User: A phenylalanine on one helix of my target, a bacterial DNA polymerase beta domain protein region, meets a nanobody through both its side chain and its backbone. What surrounds it?

Target: MLTQEQILSLLRRNKAYLCHEYGVKTIGIFGSYAKGCATEESDVDVLVEFERPIGFRFVEFAEYLEKLLGRHVDVLTPAGVQGIRMAAVAMDIAGSVVCV

Starting nanobody: QVQLVESGGGSVQAGGSLRLSCAASGNTSRISYAGWFRQAPGKEREGVAALFKVSGEGYYADSVKGRFTVSLDNAKNTVYLQMNSLKPEDTALYYCAAKLKTPKITPDQGVMFDYWGQGTQVTVSA

This is the structural model for those sequences.
């Protein structure tokens, strides 16, 4: 099973590339991996902020992260978090982020 | 198993509008994100718009930003592409695609979308 430490290590090692290629400003994880309660079935939840909107390349970015981590990845931006209709979910995300 | 069926294509003059629909059936609760691609004759297939279900956010190719809007009707399991201010350059076969949540991704999968529709033709005349 992929661990929180392994996820953070992979993201840290690739942060320079993500910044250069996709304009990543900040990146972190949230959800079960950030809380330490992930199972073998858990997705990796990633919160990312870009220097500028990257348009459709967001799909390419999500694909890159899934290949990097070997797991399905849910990718959110701050704007995406604000669009979540359930306030409890949005607050839980904000409270659990572990940045790289 | 997911089936995707596109509709709403047709012919329109430049400046016109069309709305494409992508009705999803089968095990749709596992769809993570869905998108629209297009392919013109003699060109490679290109991404147009994608919608991520967790946030409801849409992401767009530069060539369509501001003119096209992707949206979802959860009750109908239908993804829409509203296309405004159409140009002859938008003429293409438009495909709907969906990505399911999966436990693992193999190295040989170069495309993040697991299911594809058969396509619907959009023709924009000058």
């Amino acid at each position: 099973m992929l661990t929180q430490e392994q996820i953070l290590s992979l993201l840290r090692r690739n942060k320079a590339y993500l910044c250069h290629e996709y304009g990543v400003k900040t990146i972190g994880i949230f959800g079960s991996y950030a809380k330490g309660c992930a199972t073998e079935e858990s997705d990796v939840d990633v919160l990312v902020e870009f220097e500028r909107p990257i348009g459709f390349r967001f799909v390419e970015f999500a694909e890159y992260l899934e290949k990097l981590l070997g797991r399905h990845v849910d990718v959110l931006t701050p704007a995406g978090v604000q669009g979540i209709r359930m306030a409890a979910v949005a607050m839980d995300i904000a409270g659990s982020v572990v940045c790289v | 198993q997911v089936q995707l069926v596109e509709s709403g294509g047709g012919s329109v003059q430049a400046g016109g509008s069309l709305r494409l629909s992508c009705a999803a059936s089968g095990n749709t609760s596992r769809i993570s994100y869905a998108g629209w691609f297009r392919q013109a004759p003699g060109k490679e297939r290109e991404g147009v718009a994608a919608l991520f279900k967790v946030s409801g956010e849409g992401y767009y190719a530069d060539s369509v930003k501001g003119r096209f809007t992707v949206s979802l009707d959860n009750a109908k399991n239908t993804v829409y592409l509203q296309m405004n201010s159409l140009k002859p350059e938008d003429t293409a076969l438009y495909y709907c695609a969906a990505k399911l949540k999966t436990p693992k991704i193999t190295p040989d999968q170069g495309v993040m979308f697991d299911y594809w529709g058969q396509g619907t033709q959009v023709t924009v005349s000058a």

Advisor: That is target Phe56, which rests against binder Phe37 and Ala50 and shares a backbone hydrogen bond with binder Tyr60. Target Phe58, Val59 and Ala62 extend the hydrophobic patch, while target Glu66 and Asp43 form salt bridges with binder Lys99 and Lys101. Numbering is sequential along each chain and follows no antibody scheme. All structures and binding effects here are computed, not measured. Each variant is built on and compared with the template, meaning the best design so far.

User: What does Ser32Leu/Phe52Asp/Lys99Phe do? Binder Ser32 grazes target His72 and Asp74, Phe52 covers target Phe58, Val59 and Ala62, and Lys99 pairs with target Glu66.

Advisor: Computed binding goes down sharply, and no reliable pose emerges. A carboxylate on the hydrophobic patch and a lost salt bridge are both plausible causes.

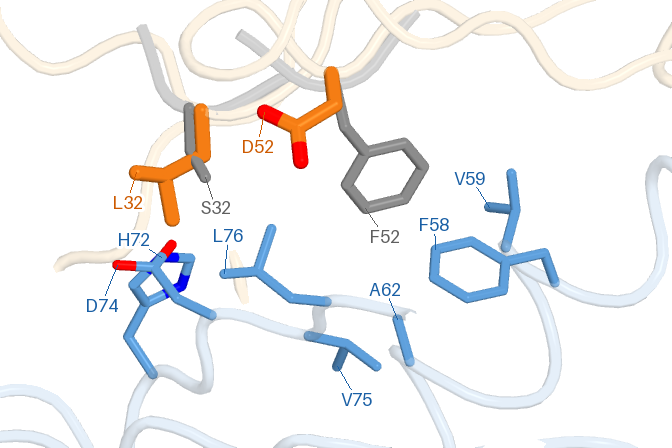
Phe52Asp and Ser32Leu laid onto the earlier pose near target Phe58, Val59 and His72, with old side chains gray, new ones orange and target residues blue. Each close-up shows one of several predicted models, with close polar atoms joined by dashes; the description keeps to bonds found in a majority of the models.

User: And Ser32Gly alone, at that light CDR1 contact with target His72 and Asp74?

Advisor: It is strongly disfavored by the calculation. Gly32 still brushes target His72, and binder Val54 gains contact with target Asp74, so the contacts do not explain the drop. Glycine may loosen the loop.

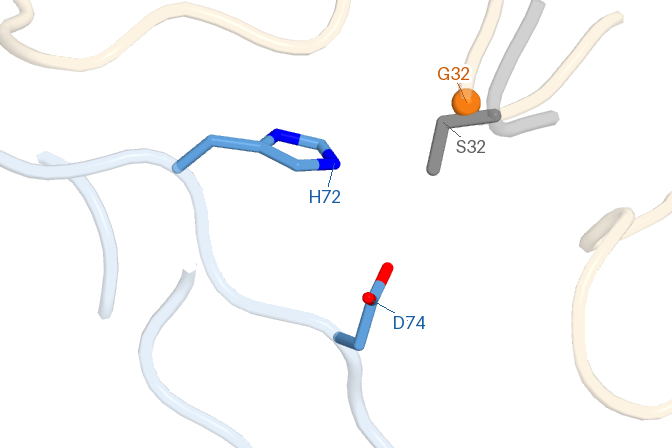
Ser32Gly beside target His72 and Asp74.

User: How about Ala50Tyr/Ser55Asp/Phe113Leu? The original residues lie against target Phe56, Gly80 and Val59, respectively.

Advisor: The set is predicted to weaken binding greatly, leaving the nanobody's placement uncertain. Tyrosine may crowd target Phe56, although any of the three could contribute.

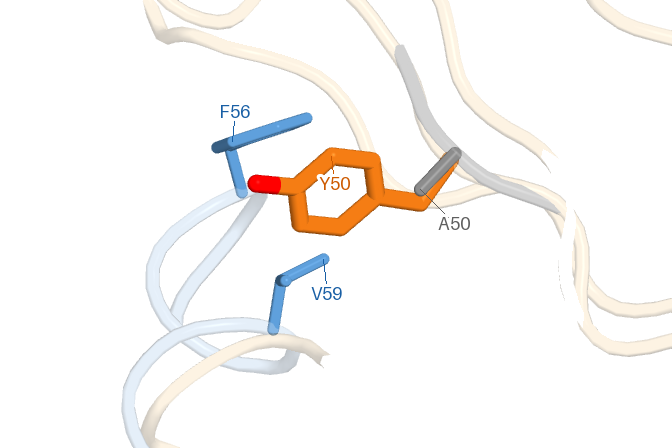
Ala50Tyr laid onto the earlier pose, with target Phe56 and Val59.

User: Tyr33Arg/Ala50Gln/Ser55Tyr changes the same two CDR2 residues, plus binder Tyr33, which skims target Val59 and Glu66. What follows?

Advisor: Affinity is expected to be much reduced, with no dependable model of the complex. Ala50 again gives way to something larger, but its part is not isolated.

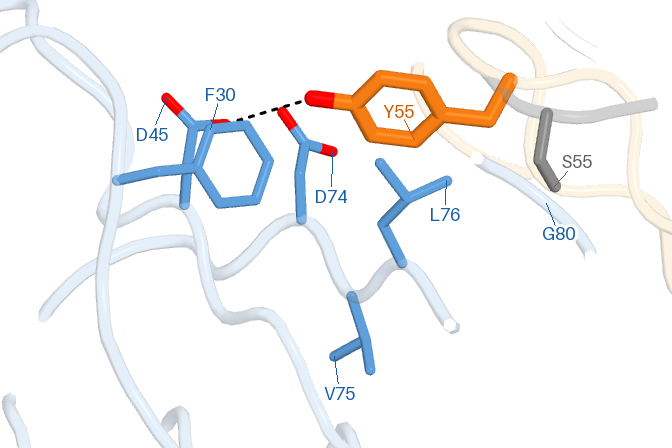
Ser55Tyr near target Asp74, Leu76 and Gly80.

User: What of Tyr59Leu/Gly110Leu? Binder Tyr59 leans on target Phe58, and Gly110 just reaches target Lys67.

Advisor: Computed binding goes far down, and the pose is unresolved. Losing an aromatic partner for target Phe58 could matter, as could added bulk in CDR3.

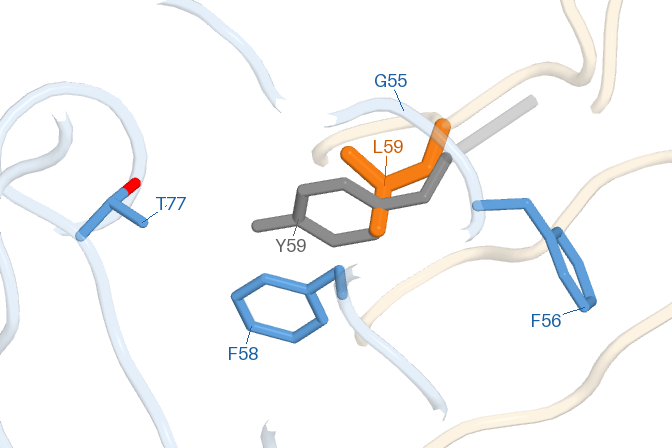
Tyr59Leu with target Phe56, Phe58 and Thr77.

User: In CDR3, Pro103 lightly meets target Arg71 and His72, while Ile105 grazes those two and target Glu66 and Gly70. How does Pro103His/Ile105Val fare?

Advisor: It is favored by the calculation and becomes the template. His103 rests on target Glu41. Val105 settles against target Glu66, Gly70 and Arg71, with a backbone hydrogen bond to Gly70, and binder Thr102 gains another to target His72. Removing the proline ring and trimming the isoleucine may together let the two backbones align.

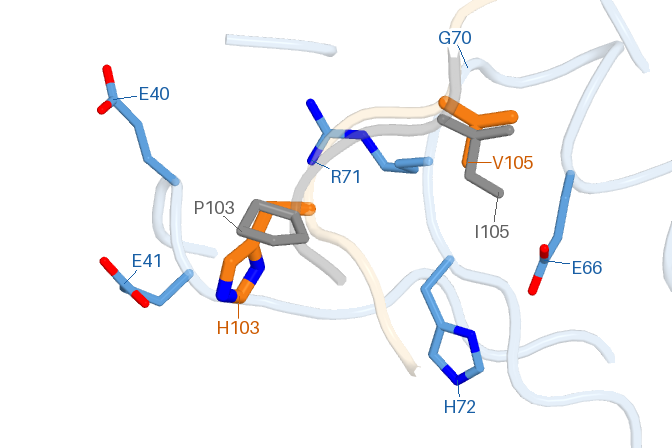
Pro103His and Ile105Val with target Glu41, Glu66, Gly70 and His72.

User: And Thr102Arg/Thr106Pro/Val111Ser? Binder Thr102 makes that backbone bond, Thr106 has no lasting contact, and Val111 brushes target Glu63.

Advisor: Computed binding is essentially unchanged, so the template stays. Arg102 keeps the bond, which needs no particular side chain, Pro106 stays clear of the target, and Ser111 remains marginal. Binder Glu57 loses its hydrogen bonds to target Thr77 and Gly80 without an evident net cost.

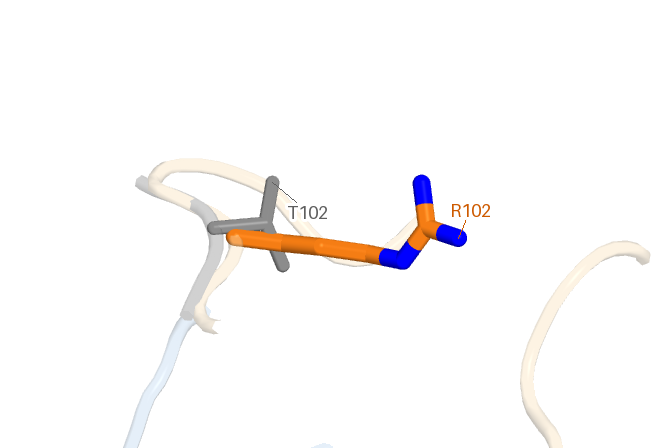
Thr102Arg, with no target residue near enough to draw.

User: What about Ser32Pro/Tyr33Asp/Lys104Ile? Binder Ser32 skims target His72 and Asp74, Tyr33 now sits on target Val59, and Lys104 grazes target Gly70 and Arg71.

Advisor: The calculation heavily disfavors it and finds no convincing pose. Aspartate could be repelled by the glutamates on the target helix, and proline could distort CDR1.

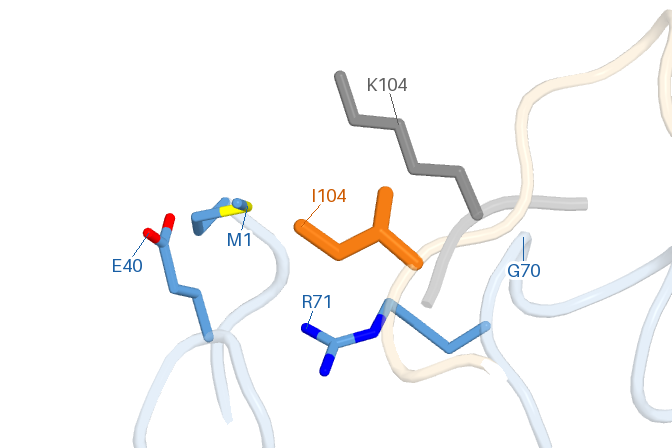
Lys104Ile near target Glu40, Gly70 and Arg71.

User: What does Tyr33Arg do by itself, replacing the ring that lies on target Val59?

Advisor: It is predicted to strengthen binding and joins the template. Arg33 forms a salt bridge with target Glu66, while binder Lys99 loses its own. Arginine's long reach and spread-out positive charge probably suit this acidic helix. The earlier drop with Tyr33Arg/Ala50Gln/Ser55Tyr therefore likely reflects the other substitutions, though the template differs.

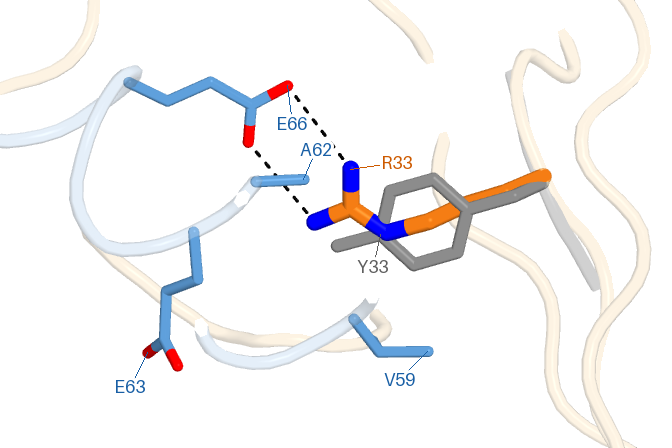
Tyr33Arg with target Val59, Glu63 and Glu66.

User: How does Arg33Tyr/Val54His/His103Trp compare? Binder Arg33 holds that bridge, Val54 contacts target Asp74 and Leu76, and His103 now only brushes target Glu40, Gly70 and Arg71.

Advisor: A large reduction in affinity is expected, and the complex cannot be modelled with confidence. Giving up the arginine probably contributes, and the two bulkier rings may add to the cost.

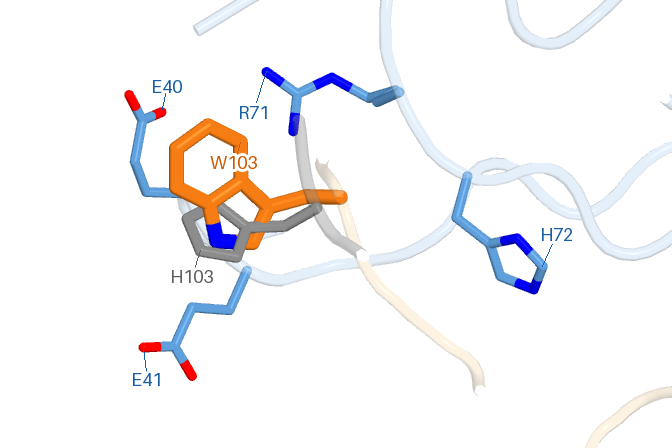
His103Trp near target Glu40, Glu41, Arg71 and His72.

User: And the same reversion within Arg33Tyr/Gly110Asn/Met112Tyr? Binder Gly110 skims target Glu63 and Lys67, and Met112 lies across target Val59 and Glu63.

Advisor: Computed binding goes down. Tyr33 returns to target Val59 and hydrogen bonds to Glu63, and binder Lys99 regains target Glu66. However, Asn110 has no stable contact, Tyr112 hardly reaches target Glu63, and binder Val105 loses its backbone bond to target Gly70 and its packing against Arg71. A looser CDR3 may outweigh the recovered contacts.

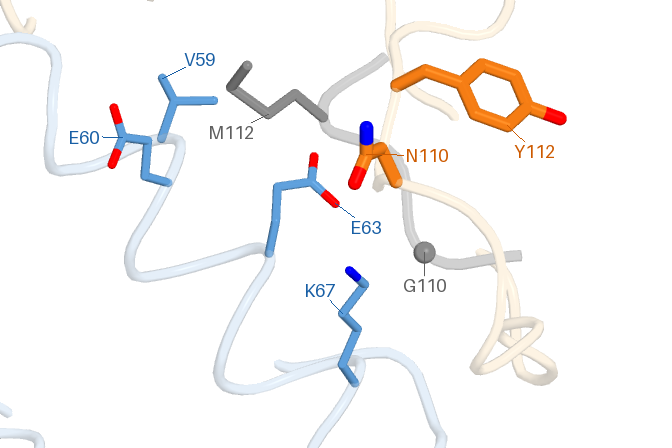
Met112Tyr and Gly110Asn with target Val59, Glu63 and Lys67.

User: Binder Ser55 now makes only faint contact with target Leu76 and Gly80. What happens with Ser55Tyr alone?

Advisor: It is disfavored by the calculation. The ring reaches target Leu76 and Ile84, and the backbone of binder Val111 bonds to target Glu63. Yet binder Val54 loses target Leu76, and binder Thr102 loses its bond to target His72. The tyrosine seems to gain its contacts at the expense of existing ones.

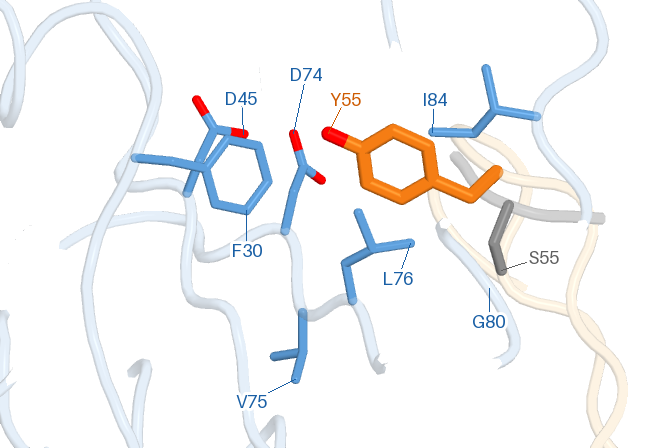
Ser55Tyr with target Leu76, Gly80 and Ile84.

User: What about Ala50Phe/Val111Asn, where the alanine abuts target Phe56 and the valine grazes target Glu63?

Advisor: Binding is predicted to weaken severely, with no trustworthy pose. Since binder position 111 accepts serine in an earlier variant, crowding of target Phe56 by the new ring is the likelier cause.

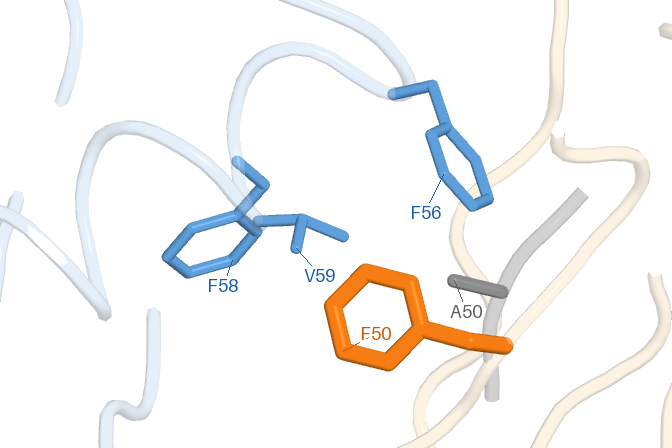
Ala50Phe beside target Phe56, Phe58 and Val59.

User: And Val111His, at that same glancing contact with target Glu63?

Advisor: Expected affinity stays about level, and the template keeps valine. Histidine meets target Glu63 just as lightly, suggesting that this side chain contributes little.

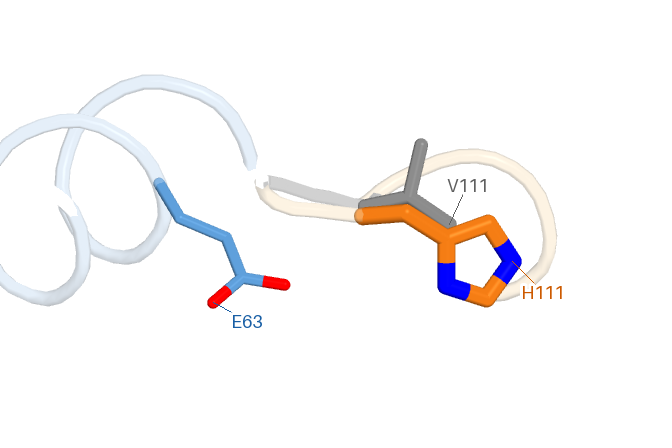
Val111His beside target Glu63.

User: How does Phe52Met/His103Asp do? Binder Phe52 spans target Phe58, Val59 and Ala62, and His103 skims target Glu40, Gly70 and Arg71.

Advisor: The pair is expected to reduce affinity. Met52 retains only target Phe58, Asp103 just brushes target Arg71, and the backbone bond from binder Thr102 to target His72 disappears. A slender methionine probably covers the patch less well than a flat ring, though aspartate may share the blame.

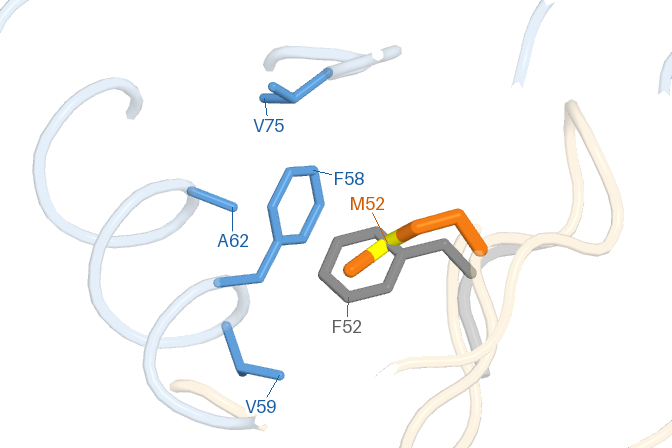
Phe52Met with target Phe58, Val59 and Ala62.

User: What of Val54Tyr/Gly110Ser/Met112Leu? Binder Val54 rests on target Asp74 and Leu76, Gly110 grazes target Glu63 and Lys67, and Met112 contacts target Val59 and Glu63.

Advisor: Computed binding goes up, and all three enter the template. Tyr54 keeps the valine's partners. Ser110 hydrogen bonds to target Glu63 and lies against Lys67, while Leu112 spans target Val59, Glu60 and Glu63. Binder Arg33 moves its salt bridge from target Glu66 to Glu63 and also meets Val59. Binder Lys99 pairs with Glu63 too, although Thr102 loses its backbone bond. The polar network around target Glu63 may explain the gain, but no single substitution can take the credit.

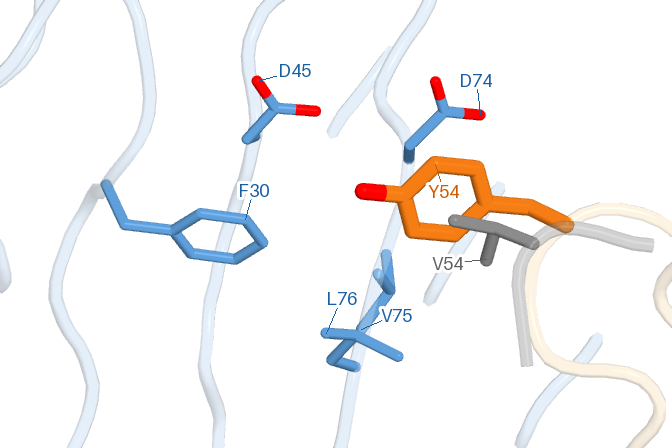
Val54Tyr with target Phe30, Asp74 and Leu76.

User: And Tyr54Asp/Pro107Val? Binder Tyr54 lies on target Asp74 and Leu76, and Pro107 just reaches target Lys67.

Advisor: This variant is strongly disfavored by the calculation. Asp54 loses target Leu76 and sits against the like-charged Asp74, while Val107 remains peripheral. Binder His103 loses hydrogen bonds that it makes to target Glu40 and His72 in the template, although binder Thr102 regains His72 and Arg33 regains target Glu66. Charge repulsion and lost hydrophobic contact at position 54 are the likeliest causes.

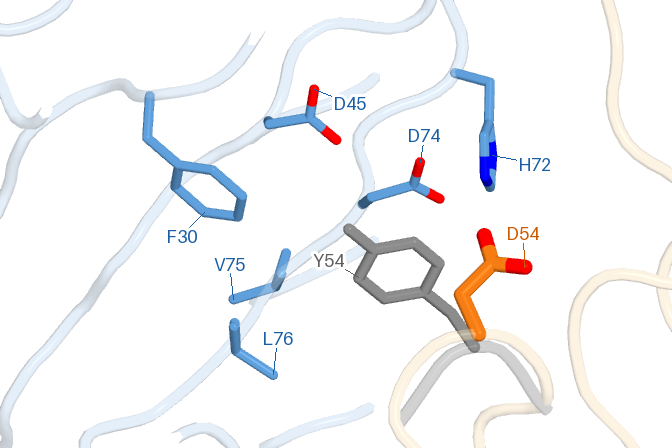
Tyr54Asp with target Asp45, Asp74 and Leu76.

User: What does Ala50His/Phe52Ile/Ser55Gln do? Binder Ala50 and Phe52 sit on the target patch of Phe56, Phe58, Val59 and Ala62, and Ser55 brushes target Val75 and Leu76.

Advisor: Computed binding goes down steeply, and no clear binding arrangement emerges. Enlarging Ala50 while removing the Phe52 ring plausibly spoils the fit to that patch.

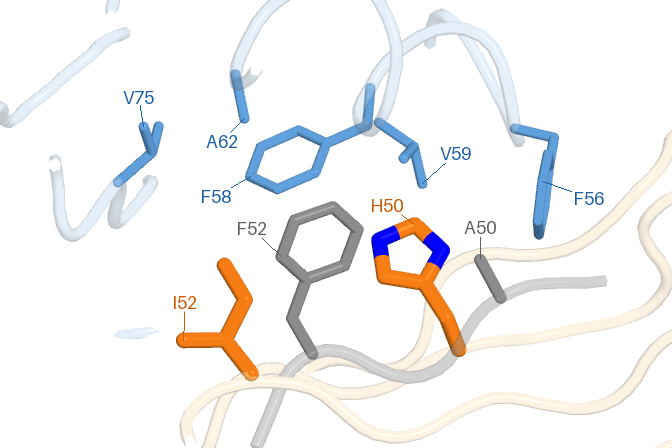
Phe52Ile and Ala50His with target Phe56, Phe58, Val59 and Ala62.

User: And Arg33Phe, where the arginine touches target Val59 and pairs with target Glu63?

Advisor: It is predicted to weaken binding drastically, leaving no credible pose. Phenylalanine offers the nearby glutamates neither a charge nor a hydrogen bond. Tyrosine supports a pose in earlier designs, perhaps because its hydroxyl is more at home among those acids.

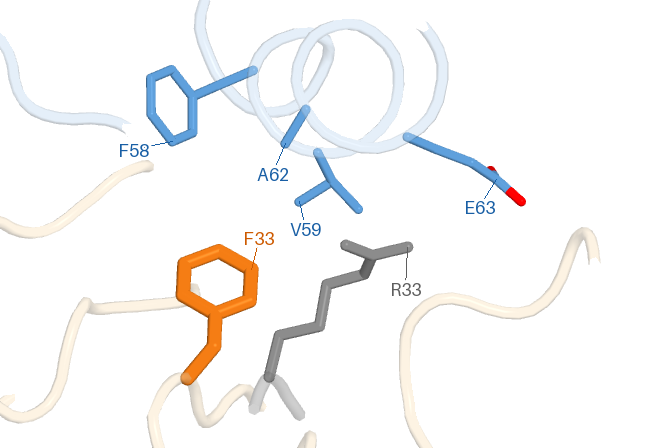
Arg33Phe near target Val59, Ala62 and Glu63.

User: Which design comes out best overall?

Advisor: The one carrying Tyr33Arg/Val54Tyr/Pro103His/Ile105Val/Gly110Ser/Met112Leu. It is predicted to bind far more strongly than the starting nanobody, and its interface is modelled with confidence.

Final nanobody: QVQLVESGGGSVQAGGSLRLSCAASGNTSRISRAGWFRQAPGKEREGVAALFKYSGEGYYADSVKGRFTVSLDNAKNTVYLQMNSLKPEDTALYYCAAKLKTHKVTPDQSVLFDYWGQGTQVTVSA

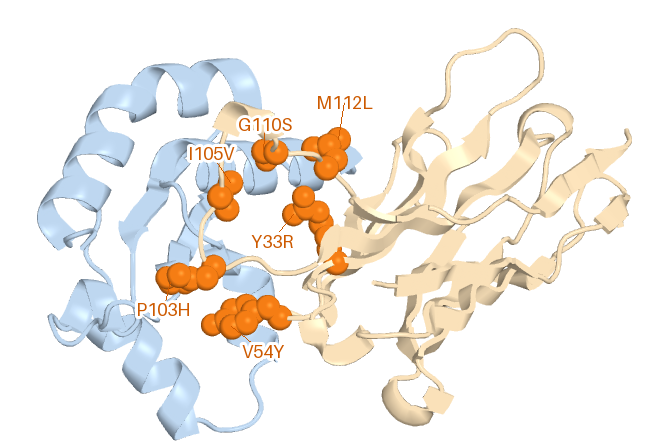
The whole final complex, with the target pale blue, the binder pale orange and side chains that differ from the start as orange spheres.

User: What does this target want from a binder?

Advisor: The predictions favor a close hydrophobic fit over target Phe56, Phe58, Val59 and Ala62. On the binder, that means aromatic Phe37, Phe52, Tyr59 and Phe113, aliphatic Leu112 and a small Ala50. Beside the patch, target Glu63 suits positive charges and hydrogen bond donors, supplied by binder Arg33, Lys99 and Ser110, while target Asp43 pairs with binder Lys101.

They also favor a CDR3 that lies backbone to backbone with the target loop, as binder His103 and Val105 do with target His72 and Gly70. Binder position 54 suits an uncharged side chain that reaches target Leu76, whereas position 111 appears tolerant.

The calculations argue most directly against binder glycine at 32, phenylalanine at 33 and tyrosine at 55. From combined substitutions, and so with less certainty, they also advise against enlarging Ala50, removing the rings at 52 or 59, and placing an acid at 54 beside target Asp74.